The starting design is an antibody Fv that sits against the strands and adjoining loops of its target, a B5 domain-containing protein. Every structure here is computed, and every gain or loss in binding is a prediction rather than a measurement.

The target: MHKLPSITPQKVIRILERKGFVVDRAKGSHRIYYHSKGGRRVVIPYHRKDLPKGTLMEILKQASIDKEELVKLL

The starting design: VH: QVQLVQSGAEVKKPGASVKVSCKASGYDFTKQIIHWVRQAPGQGLEWMGYIFAINGYASYHQNFKDRVTMTRDTSISTAYMELSRLRSDDTAVYYCAREYSNYESDELSVIWGQGTTVTVSS VL: DIVMSQSPSSLSASVGDRVTITCKSSQSLYEPQVDSDFLAWYQQKPGKSPKLLIYWIDDRASGVPDRFSGSGSGTDFTLTISSLQPEDFATYYCQQYDLDWTFGQGTKLEIK

Computed backbone of the complex, before any changes:
Amino acid sequence: MHKLPSITPQKVIRILERKGFVVDRAKGSHRIYYHSKGGRRVVIPYHRKDLPKGTLMEILKQASIDKEELVKLL
Amino acid sequence: QVQLVQSGAEVKKPGASVKVSCKASGYDFTKQIIHWVRQAPGQGLEWMGYIFAINGYASYHQNFKDRVTMTRDTSISTAYMELSRLRSDDTAVYYCAREYSNYESDELSVIWGQGTTVTVSS
Amino acid sequence: DIVMSQSPSSLSASVGDRVTITCKSSQSLYEPQVDSDFLAWYQQKPGKSPKLLIYWIDDRASGVPDRFSGSGSGTDFTLTISSLQPEDFATYYCQQYDLDWTFGQGTKLEIK
């Protein structure tokens, strides 16, 4: 069972971009990404250093990225 | 700053096709999502679909999906919308548009092309 | 598909009047992660491209006068012009602007 790493929004954004997500808009400190094949929306807070673990879990769920895949993409 | 410049007005006969171009100026065309919207005379705004410039994936509103094709050419920063089997009720102004967010100031703008008038008449 | 319904279809008002235009969506536009809704308002004058007025319910676009304000949440939204000016003669559209876009049918505002 993989442990959830401590990771910055900037690193998660790079992973999202490698997975085909494109930024579309922002609201305050949040950015909204869409998968370039449509459908999946991911909202990511930008101004935090490390994401809270609960926030990171929700981002991964929205992006359909499991913990094992995340670790391999780091 | 992105500016969208569209091709000129067109007059077509029923049954023909029209291809409207939308040239973006500025950096990072491949990171854009280009929307197409039309407006018939005296009518409201009608969204037609979008294209992701990065890979050419397009999604169309159900009313157009059997007649519209959206493409792009990244080498000239240009998006295209082609509508086939034209009918007189396709007479409209056709717009391309995209959102631009300035993350430093939290400002949103929407950049619209100037519009392309397409007239379909027998 | 999301349906956006505006009311009224048209109205006439005098300079200085307070005007409200309503918009109802067939589905909630709320995004919990940003605590706001994917709702915008546009102004369009004859022969011109649409102009963004308001986004995220109540955020004014750059250069838009303070007399324009938005409110609402979920499925029910309102554009208010607090003191109508002669240059506000236009057609107004609400818009859902998640990835797919949907416009309301428009409200034509005539100044009398």

Residues are numbered sequentially along each chain, not by an antibody scheme, and the binder's are marked VH or VL. CDR-H2 lies over target V22, S36 and K37, while CDR-H3 reaches target R25 and R31. The VL loops cover a stretch of the target that mixes basic K27 and R41 with I32, Y34 and V43. This design is the first running best, and a substitution is carried forward only when its round improves on the running best.

What happens when VH N55D in CDR-H2 is paired with VH Y103E in CDR-H3? The pair is predicted to be tolerated, and the starting design stays. Aspartate keeps asparagine's hydrogen bond to target S36. Glutamate gives up tyrosine's packing against target R31 and only grazes R31 and Y46, forming no salt bridge.

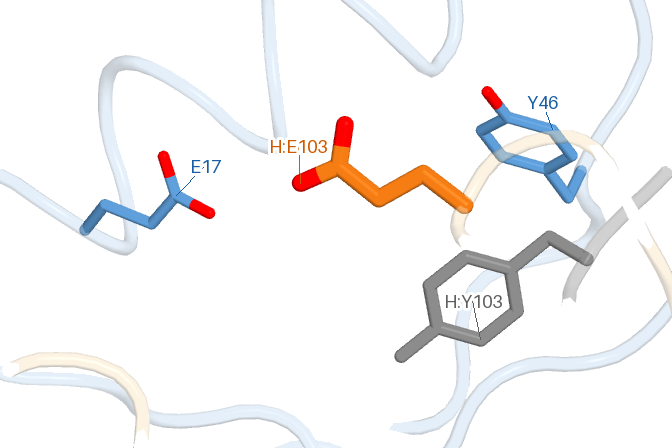
VH Y103E near target E17 and Y46, with the old binder overlaid on the new pose, the old side chain gray, the new one orange and target residues blue. Only one of the repeated predictions is pictured each time, with dashes for its possible hydrogen bonds; some don't hold up in repeat predictions, and the text doesn't count them.

How do two glutamines fare, VH E99Q in CDR-H3 and VL V34Q in CDR-L1? Together they are predicted to be severely damaging. Beforehand, VH E99 forms a salt bridge with target R25, close to acidic D24, and VL V34 rests against target K27 and H30. The variant cannot be placed reliably on the target, so its contacts are unknown and neither substitution can be singled out.

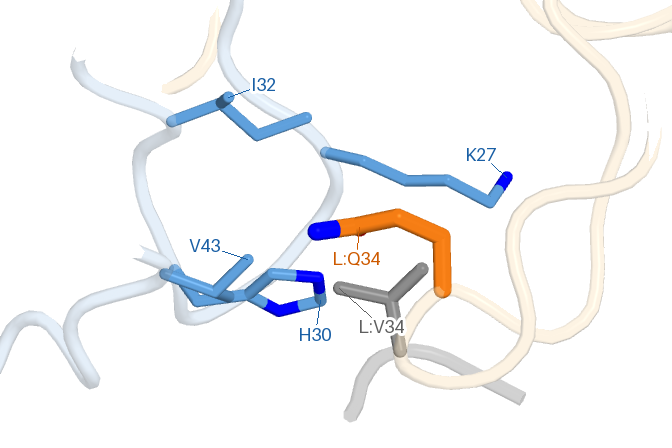
VL V34Q with target K27, H30, I32 and V43.

What about VH Y57P in CDR-H2 with VL D98N in CDR-L3? Predicted binding hardly moves. Proline lies against target S36 and K37, as tyrosine does. Asparagine preserves the hydrogen bond to target Y34 and replaces the salt bridge to R41 with a hydrogen bond. A new salt bridge between VH D106 and target R31 may offset any cost.

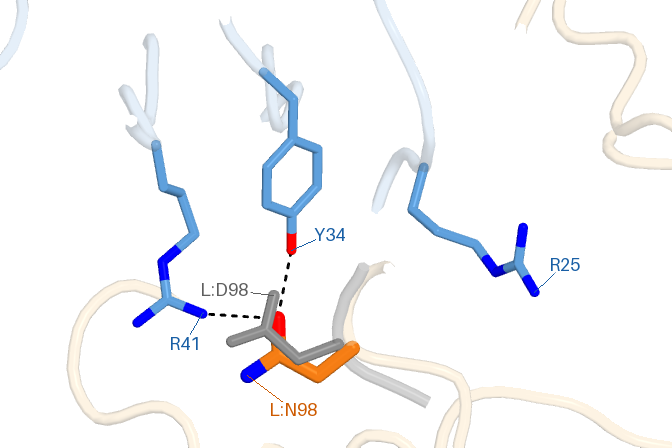
VL D98N beside target R25, Y34 and R41.

Does a longer acid in CDR-L2, VL D59E, matter? The substitution is predicted to be neutral. Both side chains form a salt bridge with target K27, whose flexible lysine probably accommodates the extra length.

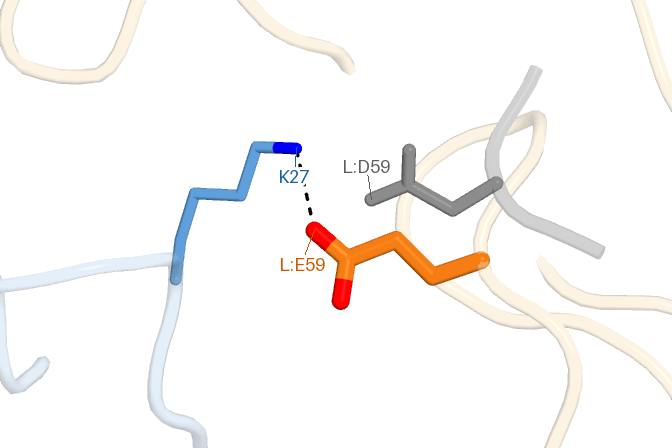
VL D59E and target K27.

What does VH I33H do in CDR-H1? It is tolerated in the prediction, without a gain. Isoleucine and histidine both just brush target D24. Elsewhere, hydrogen bonds appear from VH D106 to the target G28 backbone and from the VL D98 backbone to target R25, while VH F52 loses contact with target H35.

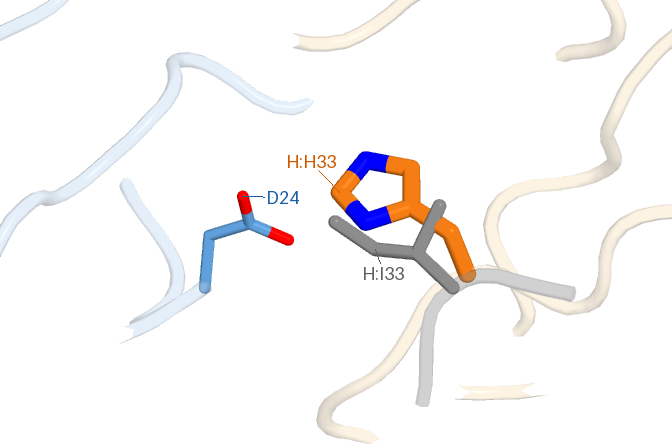
VH I33H near target D24.

How does an aromatic ring fare in CDR-L2, as VL D59Y? Binding is expected to stay about the same. The salt bridge to target K27 gives way to a hydrogen bond and packing against that lysine, and VH D106 gains a hydrogen bond to the target G28 backbone. A negative charge seems optional here.

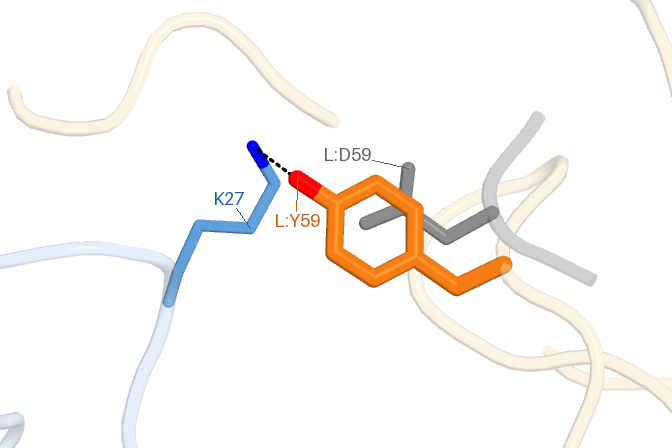
VL D59Y and target K27.

What if VH I54S puts a small polar residue in CDR-H2? This is predicted to be tolerated, leaving the running best unchanged. Serine, like isoleucine, makes only glancing contact with target V22 and S36, so there is probably little to lose.

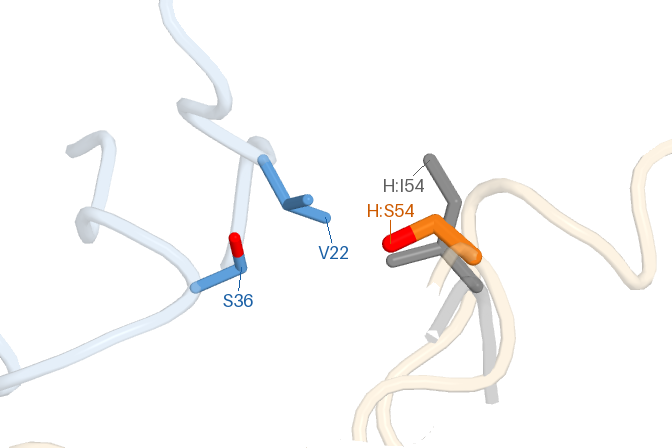
VH I54S near target V22 and S36.

What comes of VH E99I, an acid exchanged for a hydrocarbon in CDR-H3? It is predicted to be strongly advantageous and becomes the running best. Glutamate pairs with target R25 but also brings its charge close to target D24. Isoleucine instead packs against R25. Relief from repulsion, together with a nonpolar surface for the arginine to lie on, plausibly outweighs the lost salt bridge. Glutamine also removes the charge, but its round includes VL V34Q and offers no clean comparison.

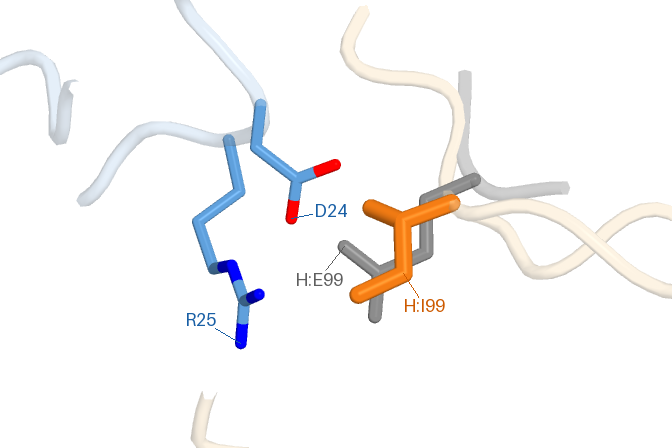
VH E99I with target D24 and R25.

And VL E31L, in CDR-L1? The prediction is advantageous, so it joins VH E99I in the running best. Glutamate forms a salt bridge with target R41 and touches V43, whereas leucine packs against both. An uncharged residue may suit this strand because it costs less to shield from water.

The surroundings shift too, and may contribute. VH S101 gains a hydrogen bond to the target D24 backbone, and the VL D98 backbone gains one to target R25. Meanwhile VL Q33, F38 and W56 lose contacts with target Q62, I32 and R25, respectively.

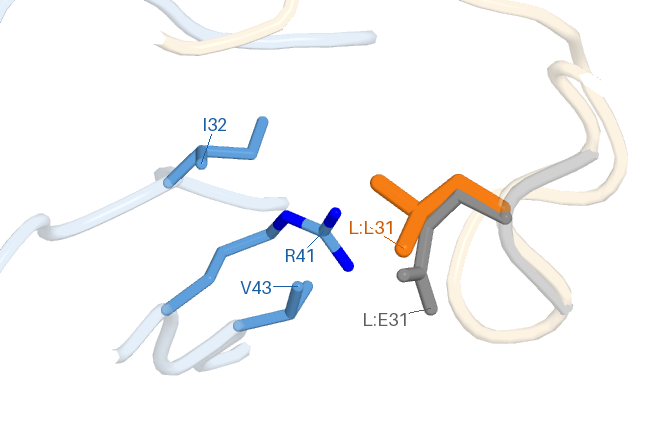
VL E31L with target I32, R41 and V43.

How does CDR-H3 respond to VH Y103D? The substitution is predicted to be damaging and is dropped. Tyrosine lies against target A26 and R31, while aspartate scarcely reaches R31. VH S101 also loses its hydrogen bond to target D24, though some packing appears elsewhere. Losing the ring may be only part of the cause, since VH Y103E is tolerated alongside VH N55D in the starting design. Aspartate's shorter reach or the changed surroundings could account for the difference.

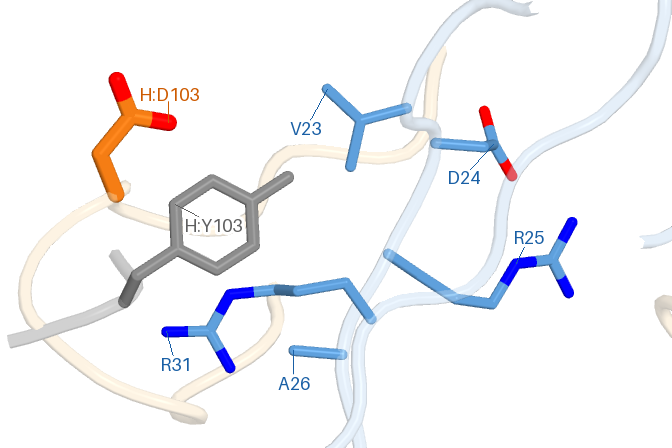
VH Y103D with target V23, D24, R25, A26 and R31.

Does the bulkier VH I54Y change anything in CDR-H2? Very little, as it is predicted to be tolerated. Tyrosine settles against target V22, which isoleucine only skims, but the added contact brings no clear benefit.

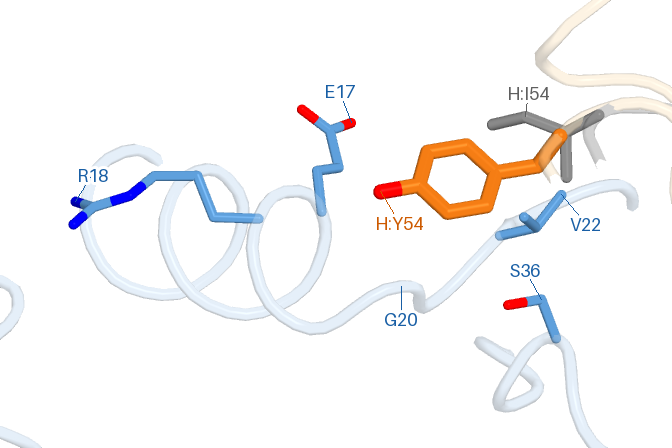
VH I54Y with target E17, R18, G20, V22 and S36.

What follows from combining VH S105K in CDR-H3 with VL Y97N in CDR-L3? This round is predicted to be advantageous, and both substitutions enter the running best. Neither serine nor lysine at VH 105 holds a steady contact with the target. At VL 97 the backbone hydrogen bond to target R25 remains, and asparagine replaces tyrosine's packing with a side-chain hydrogen bond.

VH L108 and VL F38 now also close against target R25, and VH S101 moves its hydrogen bond from the backbone of target D24 to that of A26. VH I99 and VL W56 lose packing with target D24 and A26, respectively. A better fit around R25 is a reasonable explanation, but neither substitution is tested alone.

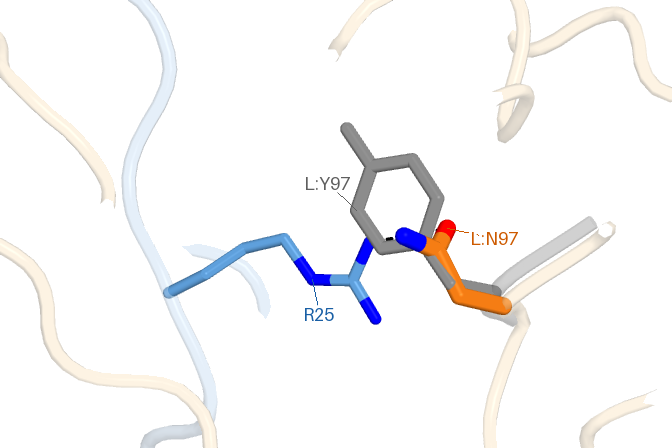
VL Y97N and target R25.

What is the effect of VL W56L in CDR-L2? It is damaging to predicted binding, so tryptophan stays. The indole spans target R25, K27 and I32 and hydrogen-bonds to the A26 backbone. Leucine retains only the K27 contact, although VL F38 picks up target I32. The position likely needs the broad ring, its hydrogen-bond donor, or both.

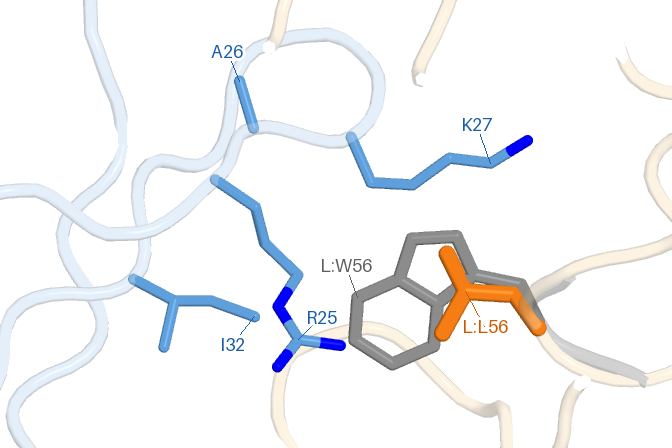
VL W56L with target R25, A26, K27 and I32.

How does CDR-H2 take a proline, VH I54P? The predicted effect is neutral. Proline meets target V22 more closely than isoleucine does, and VH I33, VH I99 and VL S36 gain packing with target V22, D24 and K27, respectively. Against that, VH N55 loses its hydrogen bond to the target S36 backbone, and the changes may cancel.

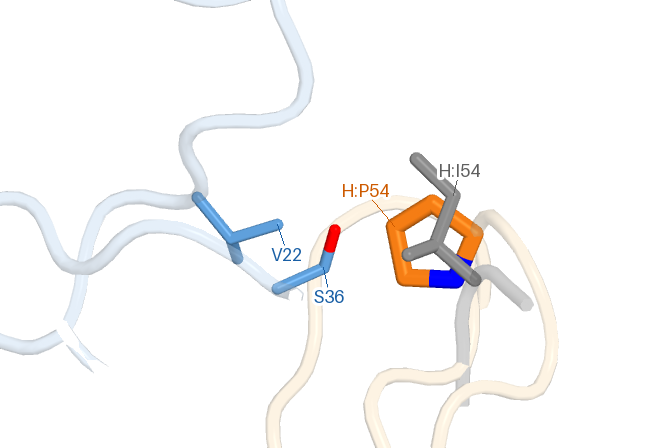
VH I54P near target V22 and S36.

What if VL L31V shortens the leucine in CDR-L1? Valine is predicted to be tolerated, though leucine is retained. Packing against target R41 and V43 fades to a light touch, while VL Q33 gains a hydrogen bond to E58 on a target helix. This suggests that shedding glutamate at VL 31 matters more than leucine's exact fit.

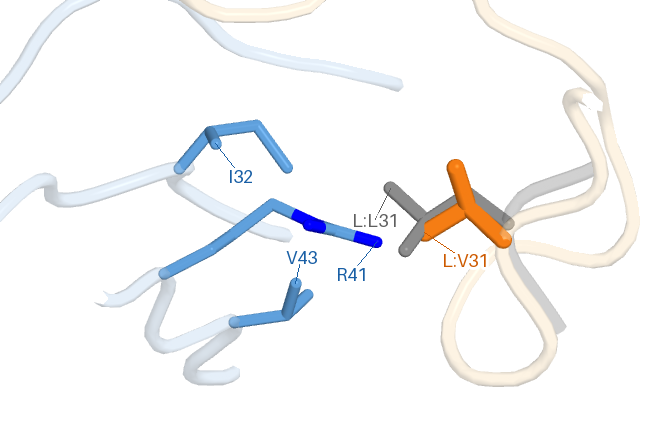
VL L31V with target I32, R41 and V43.

Does adding an acid to CDR-L1 with VL S36D make a difference? Modelled binding stays level, and the running best stands. Serine hardly reaches target K27, whereas aspartate packs against it and forms a salt bridge. VL L31 gains contact with target I32, but VL W56 loses its hydrogen bond to the target A26 backbone, perhaps offsetting those gains.

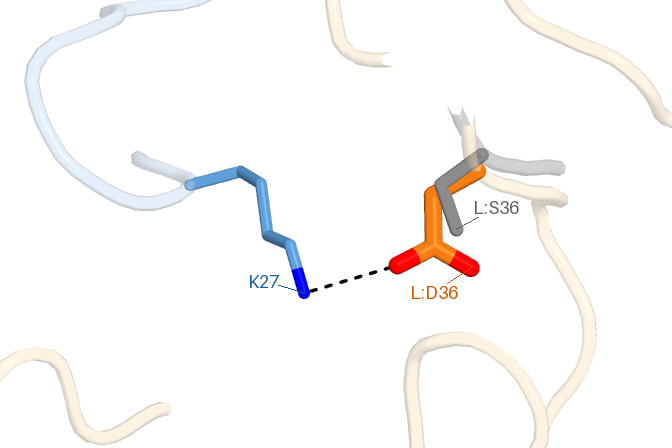
VL S36D and target K27.

The best design overall carries VH E99I, VH S105K, VL E31L and VL Y97N. It is predicted to bind far better than the start, and its interface is modelled with confidence.

Its sequence: VH: QVQLVQSGAEVKKPGASVKVSCKASGYDFTKQIIHWVRQAPGQGLEWMGYIFAINGYASYHQNFKDRVTMTRDTSISTAYMELSRLRSDDTAVYYCARIYSNYEKDELSVIWGQGTTVTVSS VL: DIVMSQSPSSLSASVGDRVTITCKSSQSLYLPQVDSDFLAWYQQKPGKSPKLLIYWIDDRASGVPDRFSGSGSGTDFTLTISSLQPEDFATYYCQQNDLDWTFGQGTKLEIK

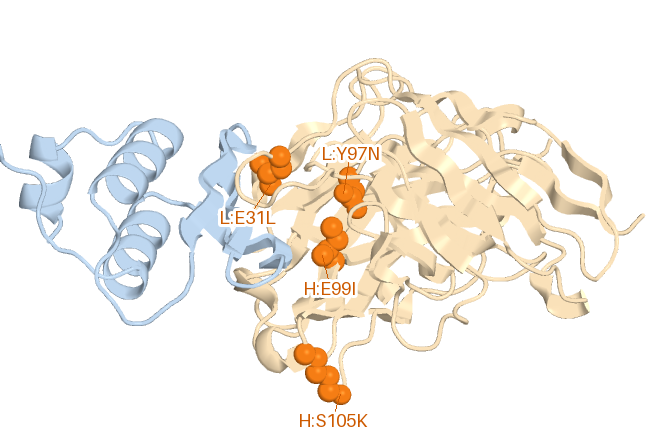
The whole final complex, with the target pale blue, the binder pale orange and the side chains that differ from the start as orange spheres.

For this target, the predictions favor surrounding the basic side chains with packing and hydrogen bonds over simply matching them with acids. Target R25 is central, enclosed by VH I99, S101 and L108 and by VL F38, W56 and N97. The preferred choices are a hydrophobic residue at VH 99, leucine or valine at VL 31 beside target R41, tryptophan at VL 56 and tyrosine at VH 103. Asparagine at VL 97 is favored in combination with lysine at VH 105, while VH 54 and VL 59 accept varied side chains.

The predictions argue against an acid at VH 99 next to target D24, aspartate at VH 103, leucine in place of the VL 56 ring, and glutamines at VH 99 and VL 34 together.